A nanobody against sorting nexin-22

The starting design is a 122-residue nanobody that the model cannot place on its target with any confidence. That target is sorting nexin-22, from Sauria. Nothing here has been assayed: the structures and all effects on binding are computed predictions.

Target sequence: MGGAGSPVFKVEVLYNGRKHAIEKRYSEFHALHKRIKKLCKVPDFPPKRVPNWMTKVLEQRRQGLEVYIQGVVYYNEELPKEVLDFLKLRHGYQDPKGSSLA

Starting nanobody: QVQLQESGGGLVQAGGSLRLSCAAAGRTSGVVQYGWFRQAPGKEREFVGTMIVFTGRTYYADSVKGRFIISRDNAKNTVYLQMNSLKPEDTAVYYCAAGKAFSYDAEEYKYWGQGTQVTVSS

Co-folded model of the target and the binder:
């Protein structure tokens, strides 16, 4: 579980005319996908295909995750709150541990 | 679901130019990229370039960078490959492909056209 072994990926999306950047792990994107794929239109989730931690493989994975989240934003006029929270685009956003929103 | 049809191939002399077209039709919901591949006789299919639908950002194989330009006409739902400064080694069948996840890998492109021949004579 250590942070040193699990890379984060910096991705950018365009939302309401502005560029937004976030950093998330592959597993965090995958967890988002599993929640939202029944709530809105989503692209296919990028495969974790080619083994391993060569620099070029990591950049291709970053690009795949970036295009994935850009597609979620592009194909939906209204985004689920899960996407907005993931992108840190809601005022008053709190870490989602279930019922923490009041 | 996605139908792709290439056109614009032909014979051209080295140093010349051609523009290929790829008309896309059908249910394009979820497509994130349109790409171009090529296959010369006796060789494996090779990535040429791709365009991301949402941003228009393009990526090219090193062998064509600076010479080939991918563009899109949204009104016609058509993707173009402008090929400049053509060389005999560019001779191949060129394929348009569409993918629902970003990749340079042909296996990740789900939809393919039937191809158009480009022949560059020396």
């Amino acid at each position: 579980m250590g942070g040193a072994g699990s890379p984060v990926f910096k991705v950018e999306v365009l939302y309401n005319g502005r560029k937004h950047a976030i950093e998330k792990r592959y597993s965090e994107f995958h967890a988002l996908h599993k929640r939202i794929k029944k709530l809105c239109k989503v692209p296919d989730f990028p495969p974790k295909r080619v083994p391993n931690w060569m620099t070029k493989v990591l950049e291709q994975r970053r690009q795949g995750l970036e295009v994935y989240i850009q597609g979620v934003v592009y194909y939906n006029e209204e985004l689920p709150k899960e996407v907005l929270d993931f992108l840190k685009l809601r005022h008053g956003y709190q870490d989602p541990k279930g019922s923490s929103l009041a | 679901q996605v139908q792709l049809q290439e056109s614009g191939g032909g014979l051209v002399q080295a140093g010349g130019s051609l523009r290929l077209s790829c008309a896309a039709a059908g249910r394009t919901s979820g497509v994130v990229q349109y790409g171009w591949f090529r296959q010369a006789p006796g060789k494996e299919r090779e990535f040429v370039g791709t365009m991301i639908v949402f941003t228009g950002r393009t990526y090219y194989a090193d062998s064509v960078k600076g010479r080939f330009i991918i563009s899109r006409d949204n009104a016609k739902n058509t993707v173009y490959l402008q090929m400049n400064s053509l060389k005999p080694e560019d001779t191949a069948v060129y394929y348009c492909a569409a993918g629902k996840a970003f990749s340079y890998d042909a296996e990740e492109y789900k939809y393919w056209g039937q191809g158009t021949q480009v022949t560059v004579s020396s």

Residues are numbered sequentially along each chain, not by an antibody scheme. Each trial mutates the reference, meaning the best design so far, and is compared with it. The starting design is the first reference.

The first trial changes glycine 30 to arginine and valine 32 to alanine, both in the binder's CDR1 loop. As a result, predicted affinity holds. The variant does take up a defined position, with Arg30 lying against the target's Lys41 and hydrogen bonding through its backbone to the target's Tyr75, which Ala32 grazes. Bringing two positive side chains together may offset these contacts. Neither mutation is kept.

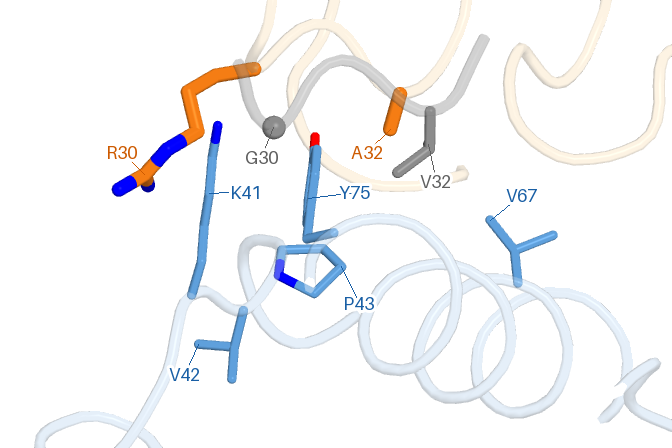
Glycine 30 to arginine and valine 32 to alanine near the target's Lys41, Pro43 and Tyr75, with old side chains gray, new ones orange and target residues blue. The close-ups each come from a single predicted structure, whose polar contacts are dashed; the text goes by what most predictions agree on, which may be fewer bonds.

The next variant carries phenylalanine 102 to aspartate in CDR3; predicted affinity decreases relative to the reference. An aromatic ring gives way to a short, charged group that is costly to bury, but neither design has a reliable placement, so no contact explains the loss.

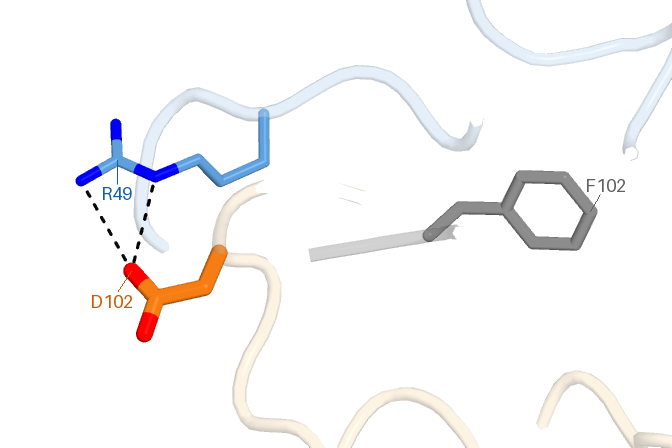
Phenylalanine 102 to aspartate, with the old binder laid onto the new pose and the target's Arg49 drawn.

Introduced into CDR1, serine 29 to arginine leaves predicted affinity conserved. Where the reference has no settled contacts, Arg29 rests against the target's Lys41 and Tyr75. Its charge sits close to the like charge of the lysine, and the repulsion plausibly cancels the benefit of the added contact. Ser29 stays.

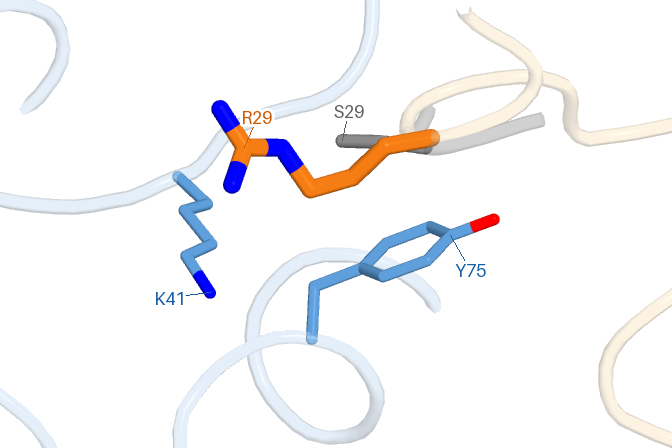
Serine 29 to arginine beside the target's Lys41 and Tyr75.

As a result of valine 53 to alanine in CDR2 and phenylalanine 102 to isoleucine in CDR3, predicted affinity decreases. Both mutations shrink a hydrophobic side chain. The binder's placement remains uncertain, so the loss cannot be traced to a contact or to either mutation alone.

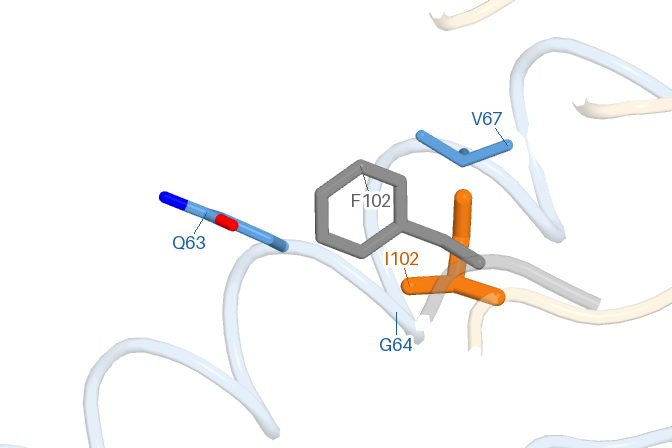
Phenylalanine 102 to isoleucine, with the target's Gln63, Gly64 and Val67.

Another variant pairs glycine 30 to tryptophan in CDR1 with phenylalanine 54 to valine in CDR2; its predicted affinity matches the reference. One loop gains an aromatic side chain and the other loses one, and the binder still finds no dependable position. A tie between two unplaced designs says little about either site, and the starting design remains the reference.

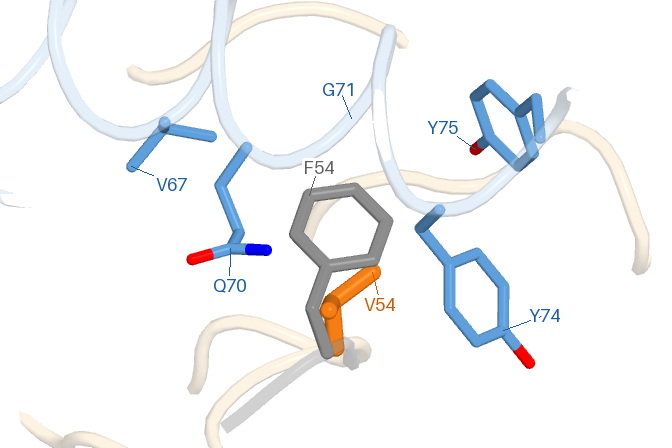
Phenylalanine 54 to valine, with the target's Val67, Gln70, Gly71, Tyr74 and Tyr75.

Introduced together, valine 53 to arginine and phenylalanine 102 to histidine improve predicted affinity. The previously unplaced binder now settles against a target helix. Its Arg53 hydrogen bonds to the target's Tyr75, while its His102 lies over the target's Gln63, Gly64 and Val67 and hydrogen bonds to Gln63. Glycine has no side chain, so Gly64 leaves room on the helix for a flat ring. This trial alone cannot divide the credit, and both mutations pass into the new reference.

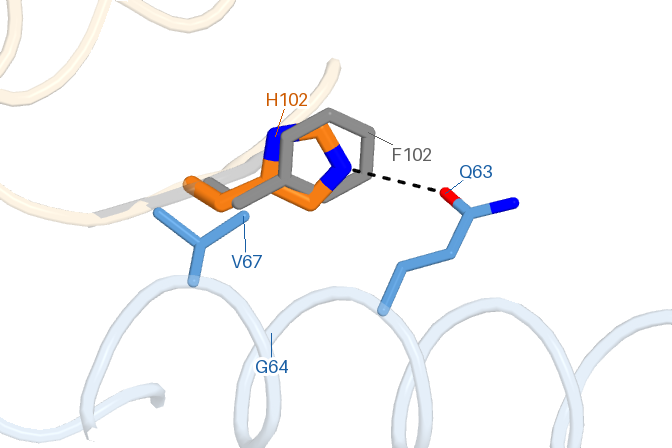
Phenylalanine 102 to histidine beside the target's Gln63, Gly64 and Val67.

With valine 31 changed to leucine in CDR1, predicted affinity holds. Both residues hydrogen bond to the target's Tyr75 through the backbone, which needs no particular side chain. Elsewhere, the binder's Val32 loses touch with the target's Val67, and its Arg53 and Phe54 with Tyr75, at no evident cost. Val31 is retained.

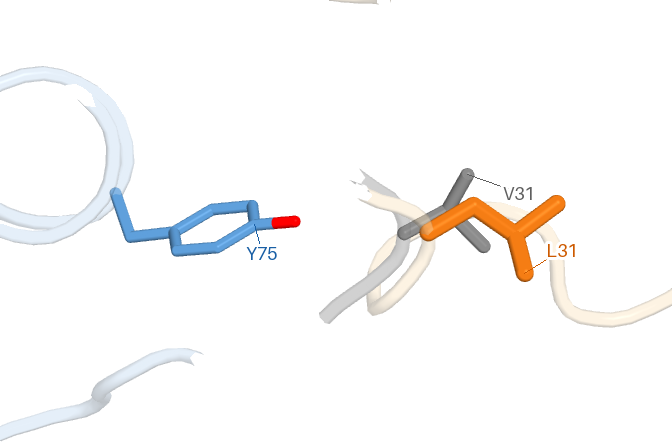
Valine 31 to leucine beside the target's Tyr75.

The next variant carries aspartate 105 to glutamate in CDR3; computed affinity is level with the reference. Asp105 has no persistent contact with the target, and the longer glutamate only brushes the target's Arg49. The negative charge is preserved and no salt bridge forms, which fits the lack of change. The mutation is set aside.

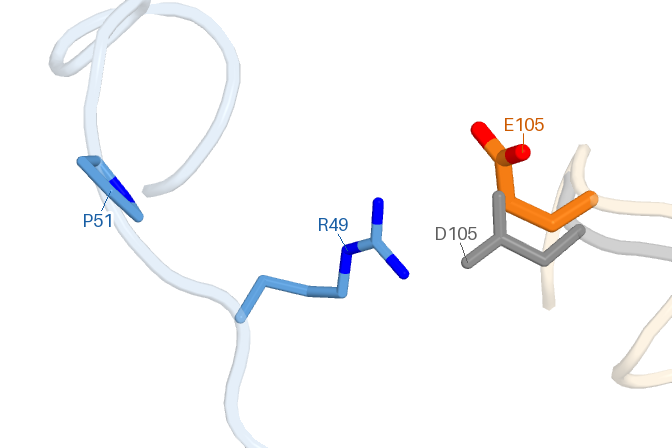
Aspartate 105 to glutamate near the target's Arg49 and Pro51.

Introduced into CDR2, phenylalanine 54 to leucine severely compromises predicted affinity. In the reference, Phe54 covers the target's Gln70, Gly71, Tyr74 and Tyr75; with leucine, the model can no longer place the binder confidently. Gly71 offers a shallow hollow bordered by tyrosines, and a broad, flat ring probably fills it as a branched aliphatic group cannot. The earlier valine at this position was tried in a design that had no settled pose to lose.

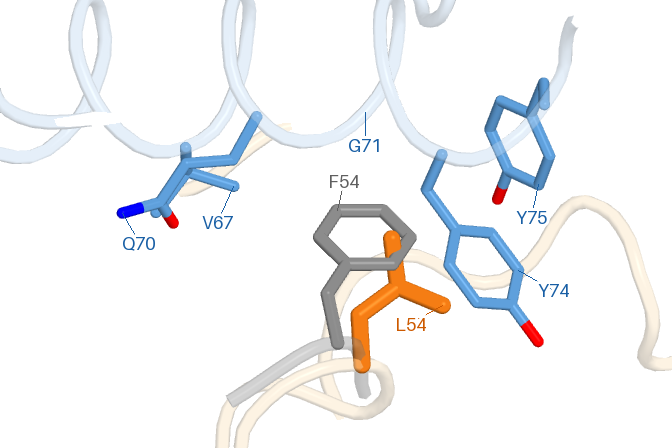
Phenylalanine 54 to leucine among the target's Val67, Gln70, Gly71, Tyr74 and Tyr75.

After the mutation of lysine 100 to histidine in CDR3, predicted affinity holds. Lys100 lies against the target's Asp44, and their backbones share a hydrogen bond. Histidine keeps the contact but loses the bond; the binder's Val31 and Arg53 also lose their bonds to the target's Tyr75, and its Val32 leaves Val67. Since histidine is mostly uncharged, a full positive charge seems dispensable here. The reference keeps Lys100.

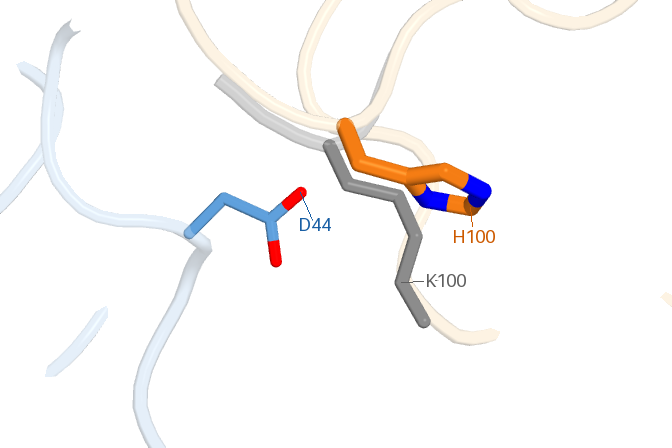
Lysine 100 to histidine beside the target's Asp44.

A further variant carries valine 31 to isoleucine; predicted affinity matches the reference. The backbone hydrogen bond to the target's Tyr75 persists, and the extra carbon finds no new partner. As with leucine, a modest change in aliphatic size appears immaterial, and valine stays.

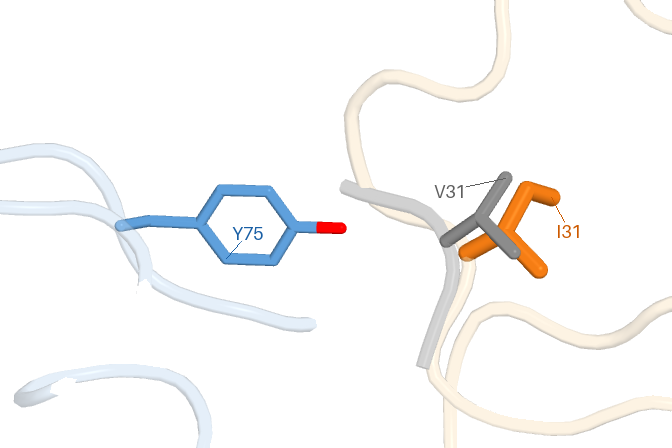
Valine 31 to isoleucine beside the target's Tyr75.

Placed in the binder, phenylalanine 54 to methionine compromises predicted affinity. The ring's contacts with the target's Gln70, Gly71, Tyr74 and Tyr75 give way to an uncertain pose. The loss is smaller than with leucine, perhaps because a flexible chain adapts better, but hydrophobicity alone does not seem to replace the ring.

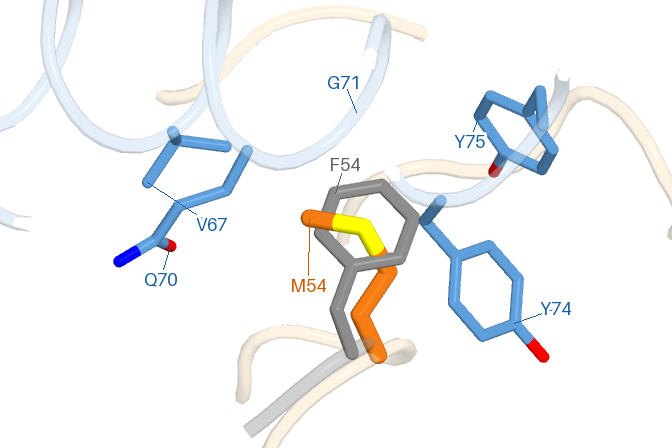
Phenylalanine 54 to methionine among the target's Val67, Gln70, Gly71, Tyr74 and Tyr75.

When histidine 102 is returned to phenylalanine, predicted affinity holds. Phenylalanine covers the same target residues, Gln63, Gly64 and Val67, without the hydrogen bond to Gln63. In CDR1, the backbone bond to the target's Tyr75 shifts from Val31 to Ser29, and Val32 loses the target's Pro43 and Val67. Either ring therefore seems to serve. This variant differs from the start only by Arg53, which points to the arginine as the main source of the earlier gain. His102 stays in the reference.

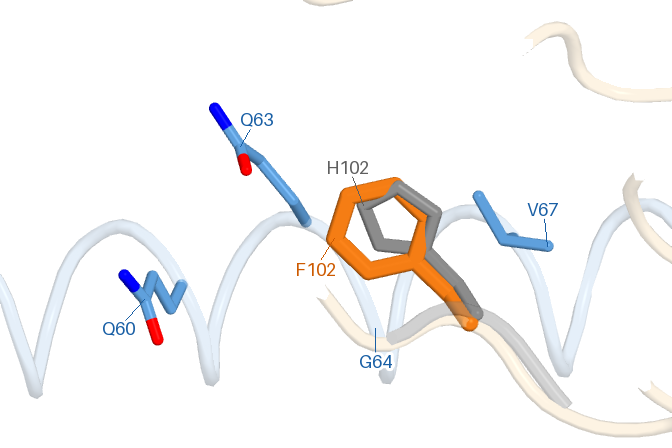
Histidine 102 to phenylalanine, with the target's Gln60, Gln63, Gly64 and Val67.

The next variant carries glycine 30 to aspartate; predicted affinity increases relative to the reference. Asp30 preserves the glycine's backbone hydrogen bond to the target's Tyr75 and adds a salt bridge to the target's Lys41. Complementary charge is the likely reason, in a region where arginines brought no gain to the starting design. The binder's Val31 and Arg53 lose their bonds to Tyr75, and its Val32 leaves the target's Val67, so whatever Arg53 contributes, that bond does not account for it. This variant becomes the reference.

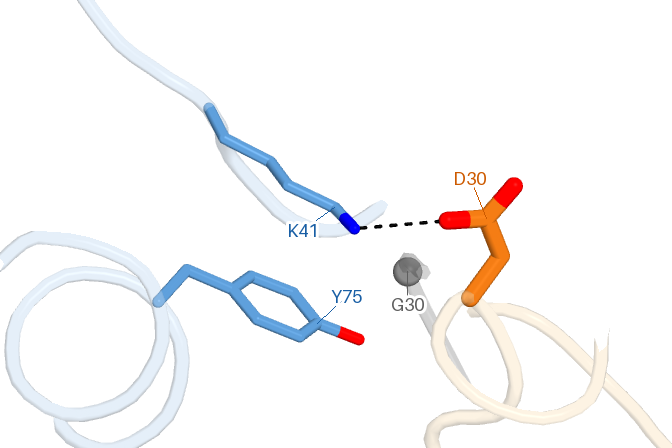
Glycine 30 to aspartate beside the target's Lys41 and Tyr75.

Introduced into CDR3, aspartate 105 to alanine greatly improves predicted affinity. In the current reference Asp105 rests against the target's Pro51, and alanine does the same, so the contacts alone do not explain the gain. A carboxylate held against a nonpolar proline ring may give up water without gaining a partner, a cost that a methyl group avoids. This would also fit the unchanged result with glutamate, which keeps the charge. Ala105 is carried forward.

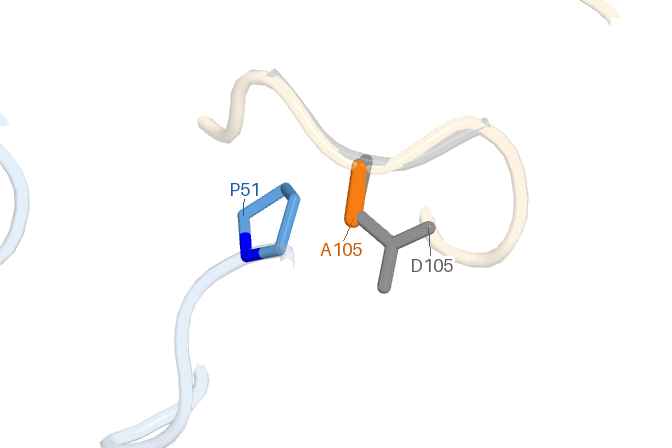
Aspartate 105 to alanine beside the target's Pro51.

As a result of alanine 101 to phenylalanine in CDR3, predicted affinity falls sharply. Alanine contacts the target's Asp44, and the ring extends that contact to Pro46 and Pro47. However, the binder's Glu108 loses the target's Pro47, its Val32 loses Pro43, and the backbone bond to the target's Tyr75 moves from Asp30 to Ser29. The bulky ring probably wedges against the target loop and displaces better contacts. Ala101 stays.

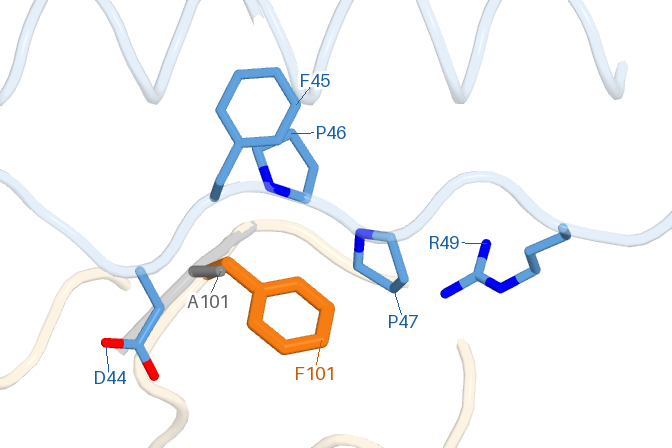
Alanine 101 to phenylalanine along the target's Asp44, Phe45, Pro46, Pro47 and Arg49.

Another variant carries lysine 100 to isoleucine; predicted affinity drops far below the reference. Isoleucine keeps both the contact with the target's Asp44 and the backbone hydrogen bond, and the only loss is between the binder's Val32 and the target's Pro43, too little to explain so large a fall. Because histidine was tolerated in an earlier reference, the trouble may be a nonpolar, beta-branched side chain beside an acidic residue. Lys100 stays.

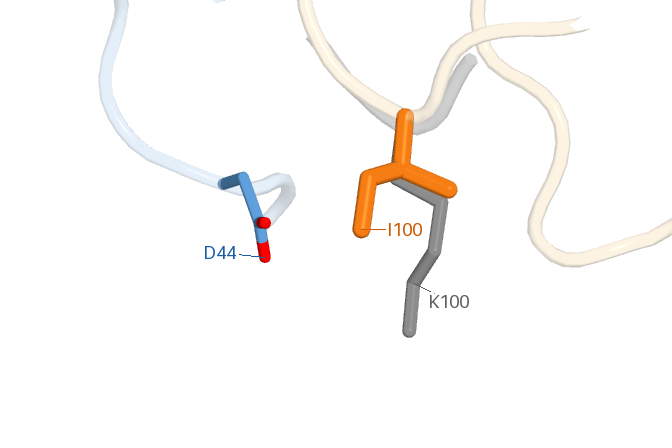
Lysine 100 to isoleucine beside the target's Asp44.

Introduced together, aspartate 30 to leucine in CDR1 and threonine 55 to leucine in CDR2 compromise predicted affinity. Leu30 forfeits the salt bridge to the target's Lys41 and the backbone bond to its Tyr75, which it now only skims. Leu55 sits more fully against the target's Gln70 than threonine does. The lost polar contacts are a plausible cause, although the two mutations are not tested separately. Neither is kept.

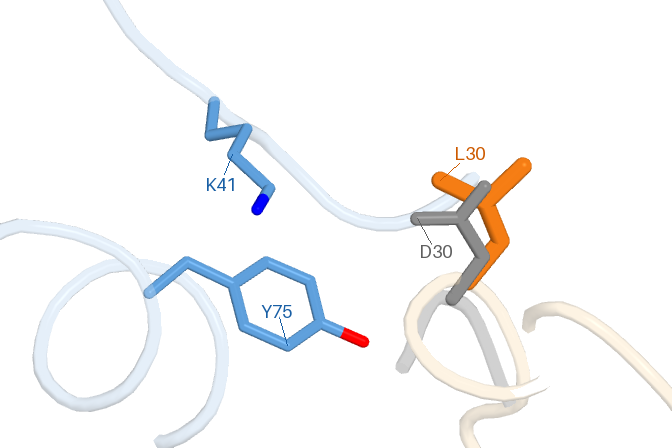
Aspartate 30 to leucine beside the target's Lys41 and Tyr75.

The best design overall combines glycine 30 to aspartate, valine 53 to arginine, phenylalanine 102 to histidine and aspartate 105 to alanine. Its interface is modelled with confidence, and its predicted affinity is far above that of the start.

Final nanobody: QVQLQESGGGLVQAGGSLRLSCAAAGRTSDVVQYGWFRQAPGKEREFVGTMIRFTGRTYYADSVKGRFIISRDNAKNTVYLQMNSLKPEDTAVYYCAAGKAHSYAAEEYKYWGQGTQVTVSS

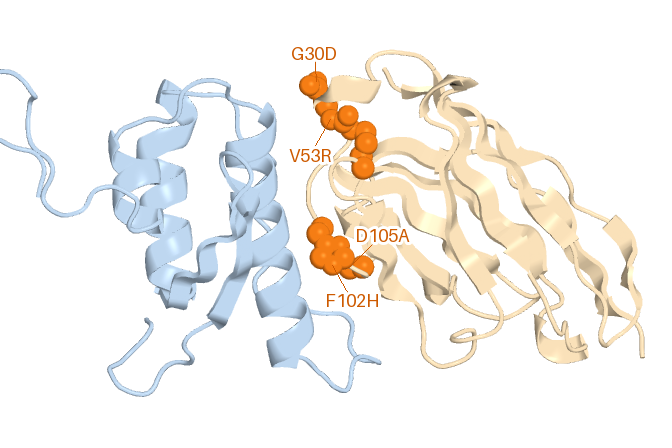
The whole final complex, with the target pale blue, the binder pale orange and the side chains that differ from the start as orange spheres.

On the target's helical surface, the predictions favor flat rings over the exposed glycines: the binder's Phe54 at Gly71, between Val67, Gln70 and Tyr74, and its histidine or phenylalanine 102 at Gly64. They also favor Arg53, though no lasting contact explains why. The binder's Phe47 and Tyr104 meet the target's Trp53, with Tyr104 also reaching Met54, Gln60 and Gln63, while its Ile52 and Tyr59 rest on Val67 and Gln63 respectively. These four binder positions are never mutated, so their preferences are untested.

Along the target's loop, the predictions favor an acidic binder residue 30 facing Lys41, a polar residue 100 and a small residue 101 beside Asp44, and a small, uncharged residue 105 against Pro51. They disfavor replacing the ring at 54 with an aliphatic chain, placing isoleucine at 100, adding bulk at 101 and leaving a carboxylate at 105. Positive charge near Lys41 and larger aliphatic side chains at 31 bring no predicted benefit.